This site on 4-hydroxythreonine-4-phosphate dehydrogenase poses a mixed chemical problem: a binder must cover greasy side chains, accommodate nearby charges and satisfy the backbone hydrogen-bonding groups of strands and loops. The candidate is a 67-residue minibinder.

Target sequence: MSAEKKPVVAITIGDPAGIGPEITVATMMDKSVYDECKPFLIGSVPIISRAMKIMGCDFAIHKIAHPQEARFSWGTLDVLETGDYDCDSIEWGKVQKLAGQMSLDYVMKSIELGKAGLIDVVSTAPIHKEAIKLAGCKLPGHTEIYQVEPNLITV

Starting binder: MSNIQIQVNILKRLVRFAKAFYEGVDPEMVRDLERIERELDKVTDKNAKSISFGKDGPEDYHLTVFR

A model of the two together, with the target as the first chain:
Amino acid sequence: MSAEKKPVVAITIGDPAGIGPEITVATMMDKSVYDECKPFLIGSVPIISRAMKIMGCDFAIHKIAHPQEARFSWGTLDVLETGDYDCDSIEWGKVQKLAGQMSLDYVMKSIELGKAGLIDVVSTAPIHKEAIKLAGCKLPGHTEIYQVEPNLITV
Amino acid sequence: MSNIQIQVNILKRLVRFAKAFYEGVDPEMVRDLERIERELDKVTDKNAKSISFGKDGPEDYHLTVFR
């Protein structure tokens, strides 16, 4: 079976102040994930780096601007960023506007990539409903966000 | 393997690691995540086009299945 038959999966890291980054890193440390699909992360390198330290992950980070740049190789985290955020200001465990904005931006990027036909599957780590509301999301939660894009994009 | 089954497998891993974070710390959260695991076991190509894993507040995980 060739690598081109495995689906390309975007995994969004969720709210950077929650446990999403850590559980996403732990998932990527499981080699069997790369046997099943071609996974890459949508997130922020400083947040992912912090999560890697917590989880004891010594992988390399490979920043990408496009899924076609990804290596899809266990031992390297391919990371697509959505913007330049003040990640140092993120206070772990707190509902906050910036974390909501970051998590919403990751989700919206996954939808964009799905509409462009560049990914086959999205899986999301959790976001906080209140944080995205603080960031100005007019929909009540990410469930409703994904409902408007149900085909390719929904997890 | 179908796209929905790939999605389920990734989500099961995320949920398993989330449970590990709360084990012995927050039994209500562990119970919510166990409920989510049982719902993921019910998802098939015939009953779902996609699924969404999220948190409605600080205390409530949920799984939404889109048909």

All structures and outcomes here are computed by a structural model and remain unverified by measurement. Each variant is compared with the baseline, the best design so far. Substituted positions belong to the binder, and the partners they contact belong to the target.

## Variant 1

The binder's helical Phe17 rests on the target's Ile23, Ala26 and Thr27, loop residue Asp60 has no stable partner, and strand residue Thr64 hydrogen-bonds to Thr143. What happens to affinity with F17H/D60E/T64E?

Prediction: Affinity rises, and this becomes the baseline. The binder repositions, with His17 on Ile23 and Ala26. Glu60 hydrogen-bonds to His142 and pairs backbones with Ile127, while Glu64 pairs backbones with Val122 and meets Tyr146. The added pairing may help, but no substitution can be credited alone.

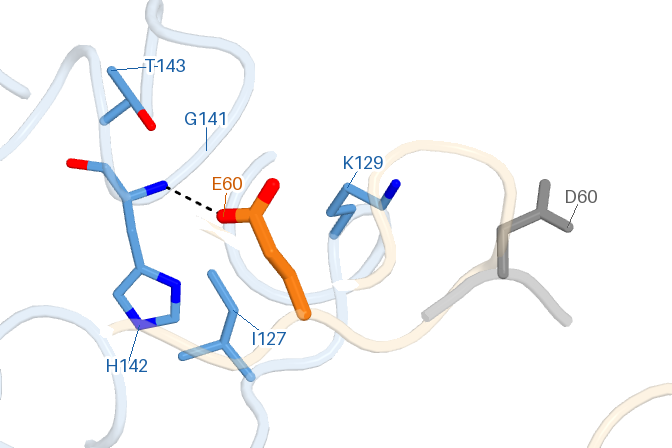
D60E near the target's Ile127 and His142, with the old binder overlaid on the new pose; close-ups show old side chains gray, new ones orange and target residues blue. Throughout, dashed lines are the polar contacts of just the one model drawn; the description keeps to bonds found in a majority of the models.

## Variant 2

The binder's loop residue Pro58 lies against His128 and pairs backbones with Lys129; Glu64 contacts Val122 and Tyr146. How does binding shift, if at all, with P58L/E64Y?

Prediction: It shifts downward. Tyr64 adds contacts with Thr143 and Thr154, but Leu58 only grazes the target. Losing proline's rigidity may loosen the loop.

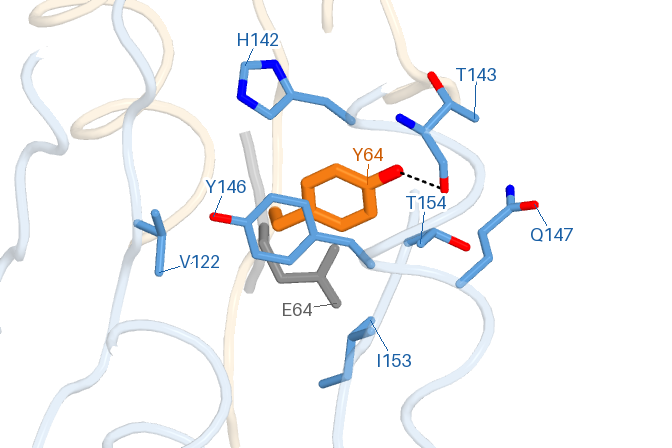
E64Y beside the target's Val122, Thr143, Tyr146 and Thr154.

## Variant 3

The binder's strand residue His62 pairs backbones with Thr124 and touches His142 and Tyr146. What does H62F do to affinity?

Prediction: It lowers it. Phe62 contacts His142 and Thr143 but loses Tyr146 and some bonding to Thr124. This polar neighborhood probably suits imidazole better than a benzene ring.

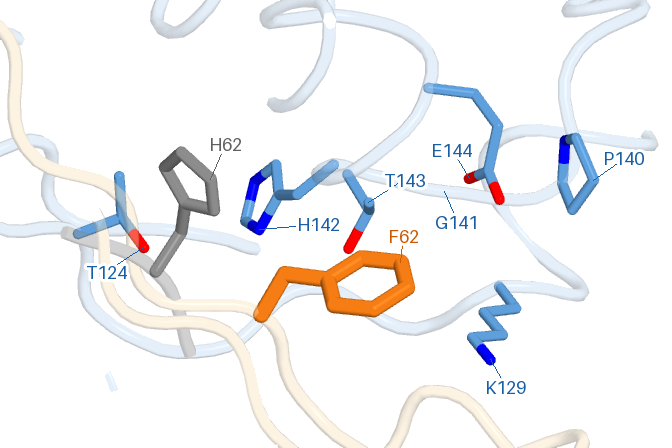
H62F among the target's Thr124, His142 and Thr143.

## Variant 4

In the binder's loop, Pro58 touches His128 and Glu59 touches Pro126. Is P58S/E59K favorable for binding?

Prediction: No, unfavorable. Ser58 retains backbone pairing with Lys129 but loses His128, while Lys59 trades Pro126 for His128. Reduced packing may be responsible.

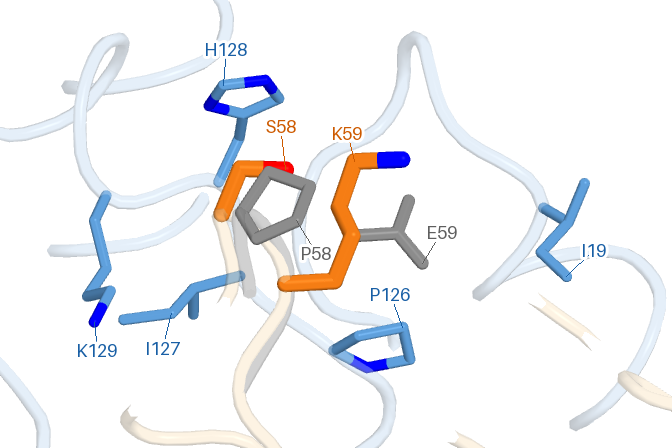
P58S/E59K near the target's Pro126, His128 and Lys129.

## Variant 5

The binder's helical Asn9 brushes Glu36, and Glu60 bonds to Ile127 and His142. Which binds more tightly, N9K/E60F or the baseline?

Prediction: Neither; they look equivalent, so the baseline stays. Lys9 forms a salt bridge with Glu36, while Phe60 exchanges hydrogen bonds for packing on Ile23 and Pro126. Gains and losses may cancel.

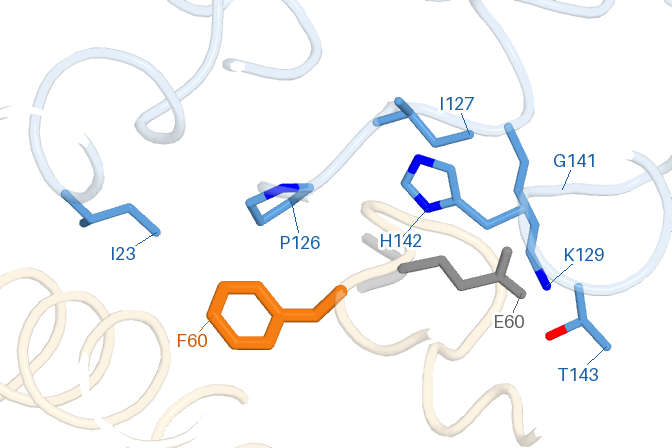
E60F with the target's Ile23, Pro126, Ile127 and His142.

## Variant 6

The binder's helical Arg13 forms salt bridges with Asp30 and Glu36, bonds to Ser32 and covers Thr27 and Val33. Arg16 lacks a stable partner, and Glu59 touches Pro126. What happens to affinity with R13G/R16K/E59K?

Prediction: Affinity falls sharply. Gly13 merely skims Thr27, Lys16 stays unengaged and Lys59 moves to His128. Losing arginine's network is the likeliest cause, and glycine may also weaken the helix.

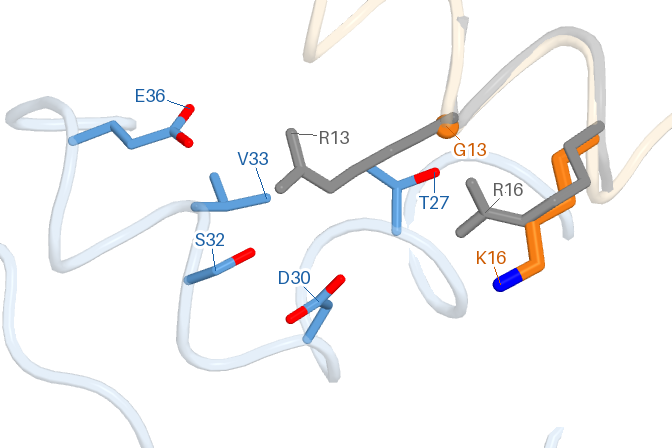
R13G/R16K near the target's Asp30, Ser32 and Glu36.

## Variant 7

The binder's helical Leu14 sits on Ile23 and Thr24. Near the chain's end, Phe66 contacts Gly114, Ile119, Asp120, Val122 and Tyr146. How does binding shift with L14V/F66L?

Prediction: It shifts far downward. Val14 swaps Thr24 for Thr27, and Leu66 gains Val121 but loses Gly114, Tyr146 and backbone pairing with Asp120. The smaller side chains probably fill these surfaces less well.

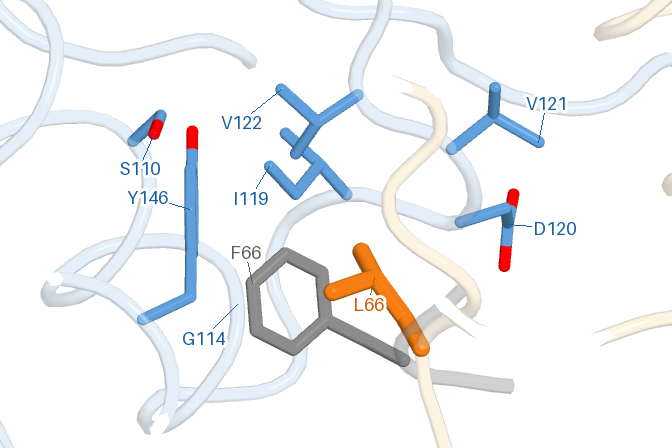
F66L among the target's Gly114, Ile119, Val122 and Tyr146.

## Variant 8

On the binder's helix, Arg13 bridges Asp30 and Glu36, while Ala18 touches Ile23. What does R13K/A18R do to affinity?

Prediction: It lowers it greatly. Lys13 keeps Asp30 but loses Glu36, and Arg18 lies against Ile19 and Ile23. Either lysine's narrower bonding reach or a bulky charge on hydrophobic surface could be costly.

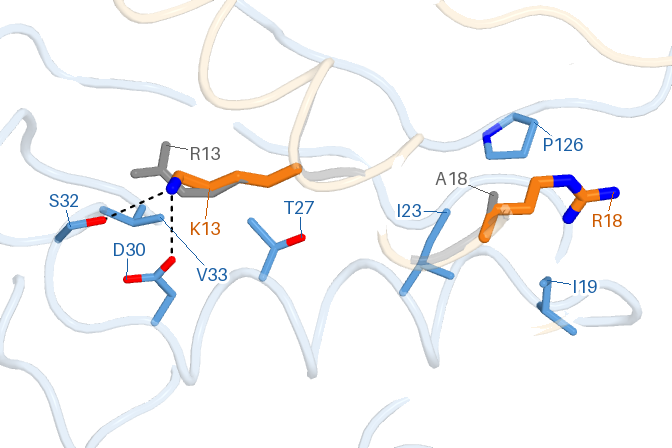
R13K/A18R with the target's Ile19, Ile23 and Asp30.

## Variant 9

The binder's Glu59 leans on Pro126. Is E59D a favorable change?

Prediction: No, unfavorable. Asp59 finds no lasting contact, the binder shifts and some loop hydrogen bonds to Lys129 disappear. With charge unchanged, the shorter reach is the likely problem.

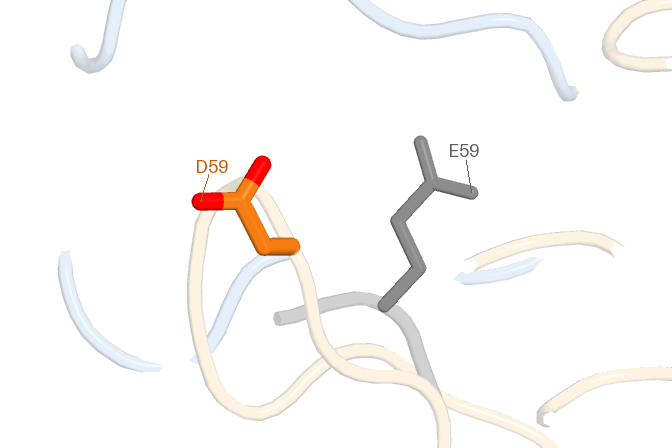
E59D, with the old binder overlaid on the new pose and no target residue close enough to draw.

## Variant 10

The binder's helical Ile6 contacts Pro7 and Cys37, and Glu59 contacts Pro126. Which binds more tightly, I6V/E59Y or the baseline?

Prediction: I6V/E59Y, which becomes the baseline. Val6 keeps the same partners, while Tyr59 spans Pro126 and His128. Aromatic packing against these rings plausibly helps, though neither substitution is tested alone.

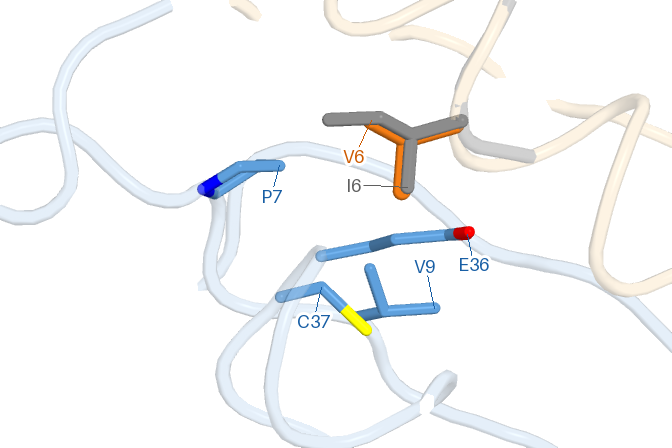
I6V beside the target's Pro7 and Cys37.

## Variant 11

The binder's strand residue Tyr61 covers Ala125 and Pro126. What happens to affinity with Y61G?

Prediction: Affinity falls steeply. Gly61 makes only glancing contacts. Removing the ring probably costs packing and leaves the strand too flexible.

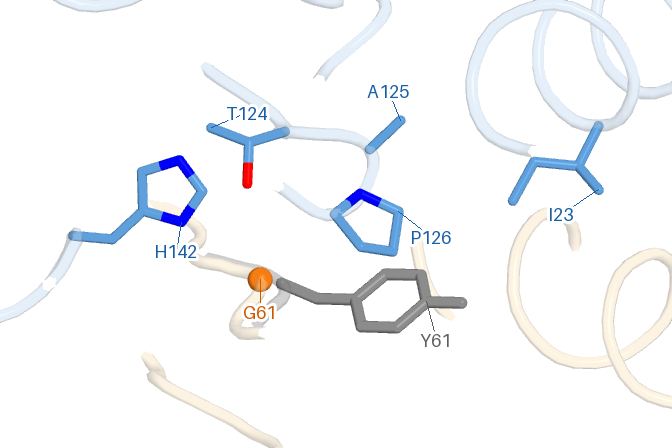
Y61G near the target's Ala125 and Pro126.

## Variant 12

The binder's Leu14 touches Ile23 and Thr24, Tyr22 touches Ile19, and Tyr61 touches Ala125 and Pro126. How does binding shift with L14E/Y22L/Y61F?

Prediction: It shifts strongly downward. Leu22 and Phe61 preserve their partners, whereas Glu14 sits against Ile23 and Ala125. A carboxylate in these nonpolar surroundings is the leading suspect, though the other changes may contribute.

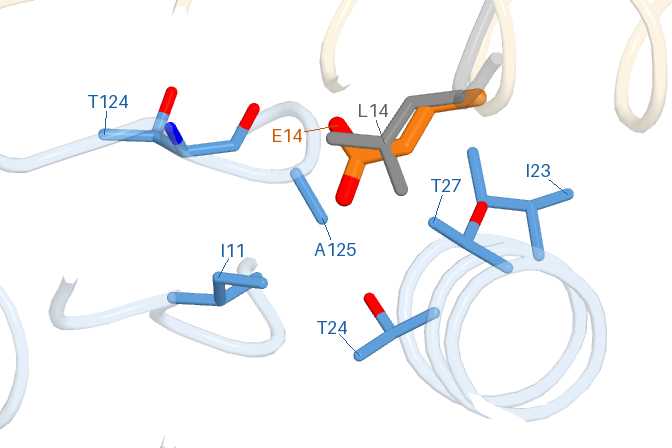
L14E among the target's Ile23, Thr24 and Ala125.

## Variant 13

The binder's Tyr22 meets Ile19, and Tyr59 meets Pro126 and His128. Terminal Arg67 bonds to Gly117 and forms a salt bridge with Asp120. What does Y22G/Y59G/R67F do to affinity?

Prediction: It lowers it. The binder shifts, and none of the new residues holds a contact. Lost packing and lost charge pairing may each matter.

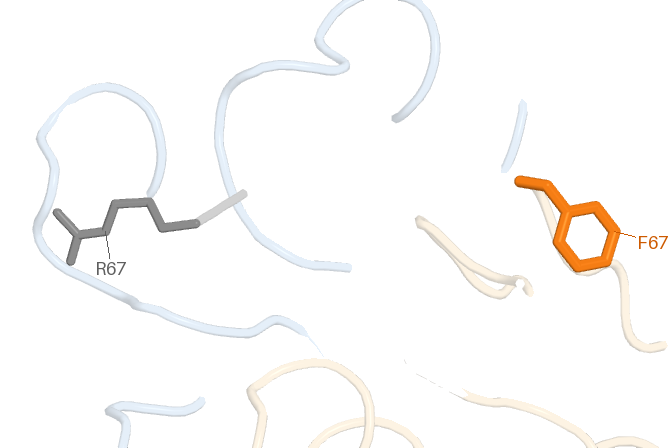
R67F, with the old binder overlaid on the new pose and no target residue within drawing range.

## Variant 14

The binder's helical Ile10 rests on Ile11 and Ser123, Glu64 contacts Val122 and Tyr146, and Arg67 holds Gly117 and Asp120. Is I10L/E64D/R67S favorable?

Prediction: No, strongly unfavorable. Leu10 leaves Ser123 and adds Val9 and Val33, Asp64 keeps its partners, and Ser67 disengages. Altered helix packing and the missing salt bridge are plausible contributors.

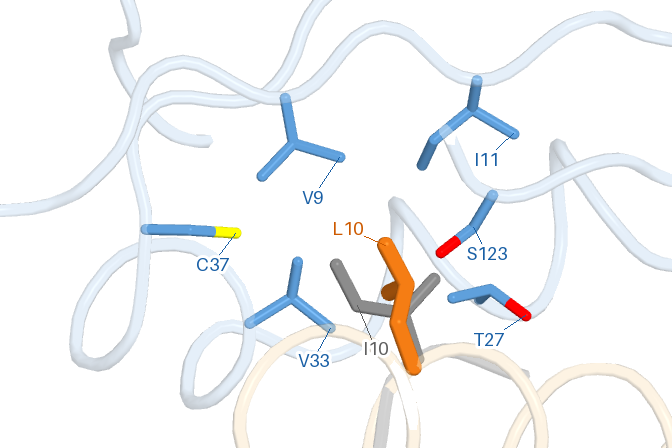
I10L among the target's Val9, Ile11, Val33 and Ser123.

## Variant 15

The binder's loop residue Lys55 makes a backbone hydrogen bond to Lys129. Which binds more tightly, K55Y or the baseline?

Prediction: The baseline does. Tyr55 has no stable partner, and the binder's Gly57 also releases Lys129, suggesting a disturbed loop shape.

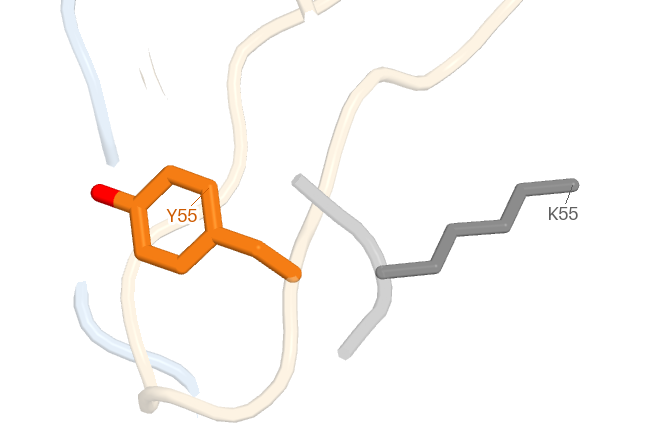
K55Y, with the old binder overlaid on the new pose and no target residue near enough to show.

## Variant 16

The binder's Glu64 pairs backbones with Val122 and lies against Tyr146. What happens to affinity with E64D alone?

Prediction: Affinity falls. Asp64 retains these partners, so contacts do not explain the result. Aspartate's poorer fit to strand geometry is one possibility.

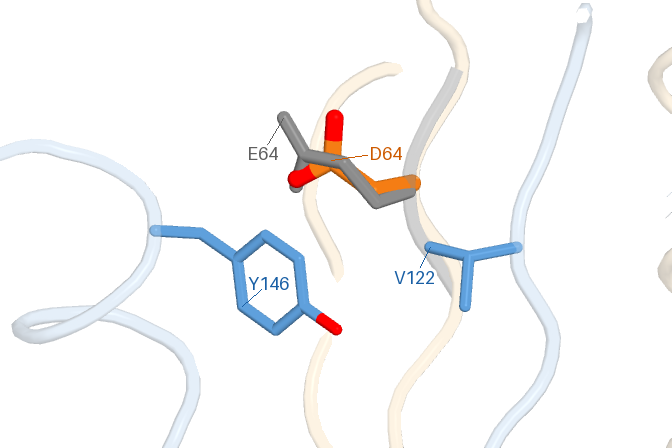
E64D beside the target's Val122 and Tyr146.

## Variant 17

The binder's Met1 is unengaged, Ile10 contacts Ile11 and Ser123, and Tyr61 covers Ala125 and Pro126. How does binding shift with M1I/I10M/Y61Q?

Prediction: It shifts far downward. Ile1 remains free, Met10 adds Val33, and Gln61 loses Ala125 while bonding to Thr124's backbone. That bond may be a poor exchange for aromatic packing, although methionine could share responsibility.

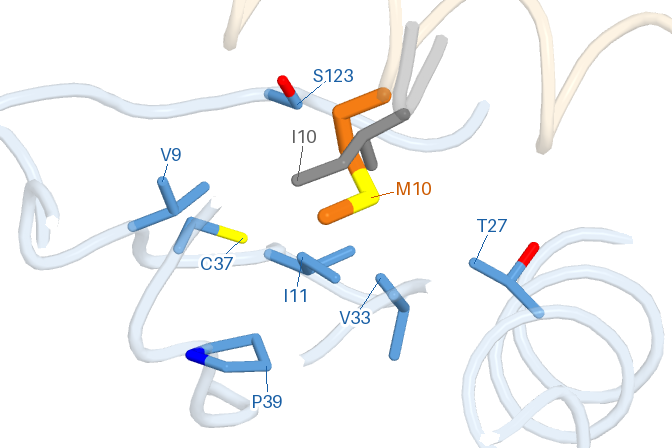
I10M near the target's Ile11, Val33 and Ser123.

## Variant 18

The binder's helical Gln7 touches Val121 and hydrogen-bonds to Val122 and Ser123. What does Q7A do to affinity?

Prediction: It raises it, and Q7A is carried forward. Ala7 keeps only the backbone bond to Ser123, while the binder's Asn3 gains Val121 and its Leu11 gains Ser123. A small, helix-favoring residue may let the helix settle closer.

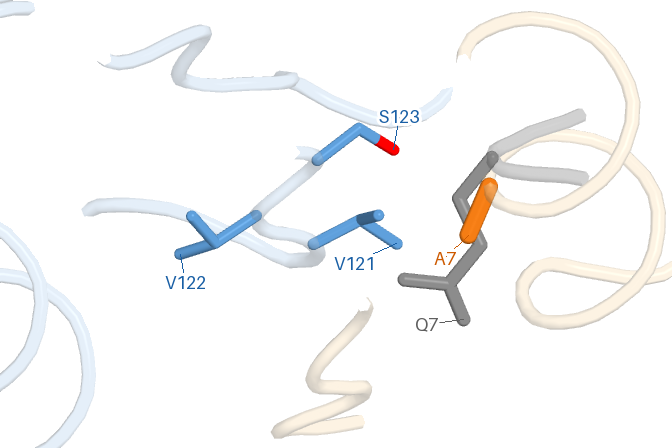
Q7A beside the target's Val121, Val122 and Ser123.

## What this target wants

The best design overall carries I6V/Q7A/F17H/E59Y/D60E/T64E. It has a confidently modelled interface and is predicted to bind far better than the start.

Final binder: MSNIQVAVNILKRLVRHAKAFYEGVDPEMVRDLERIERELDKVTDKNAKSISFGKDGPYEYHLEVFR

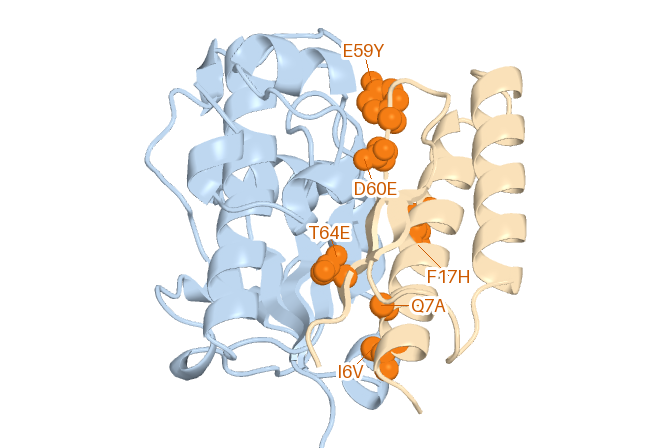
The final complex, with the target pale blue, the binder pale orange and side chains that differ from the start as orange spheres.

Along the binder's helix, the predictions favor small Ala7, hydrophobic Ile10 and Leu14, and Arg13 facing the target's Asp30 and Glu36. Binder residues Ala18, Phe21 and Tyr22 cover the target's Ile19 and Ile23, though Phe21 is never varied.

In the binder's loop, they favor Lys55 and Pro58 near the target's Lys129, and Tyr59 over its Pro126 and His128. Position 60 appears more tolerant. Along the binder's strand and tail, they favor aromatic Tyr61, polar His62, Glu64, bulky Phe66 and positive Arg67, following the target's backbone from Pro126 to Asp120.

The predictions argue against glycine at packing positions, charge at 14 or 18, aspartate at 59 or 64, and phenylalanine at 62. Preferences drawn only from combined substitutions remain tentative.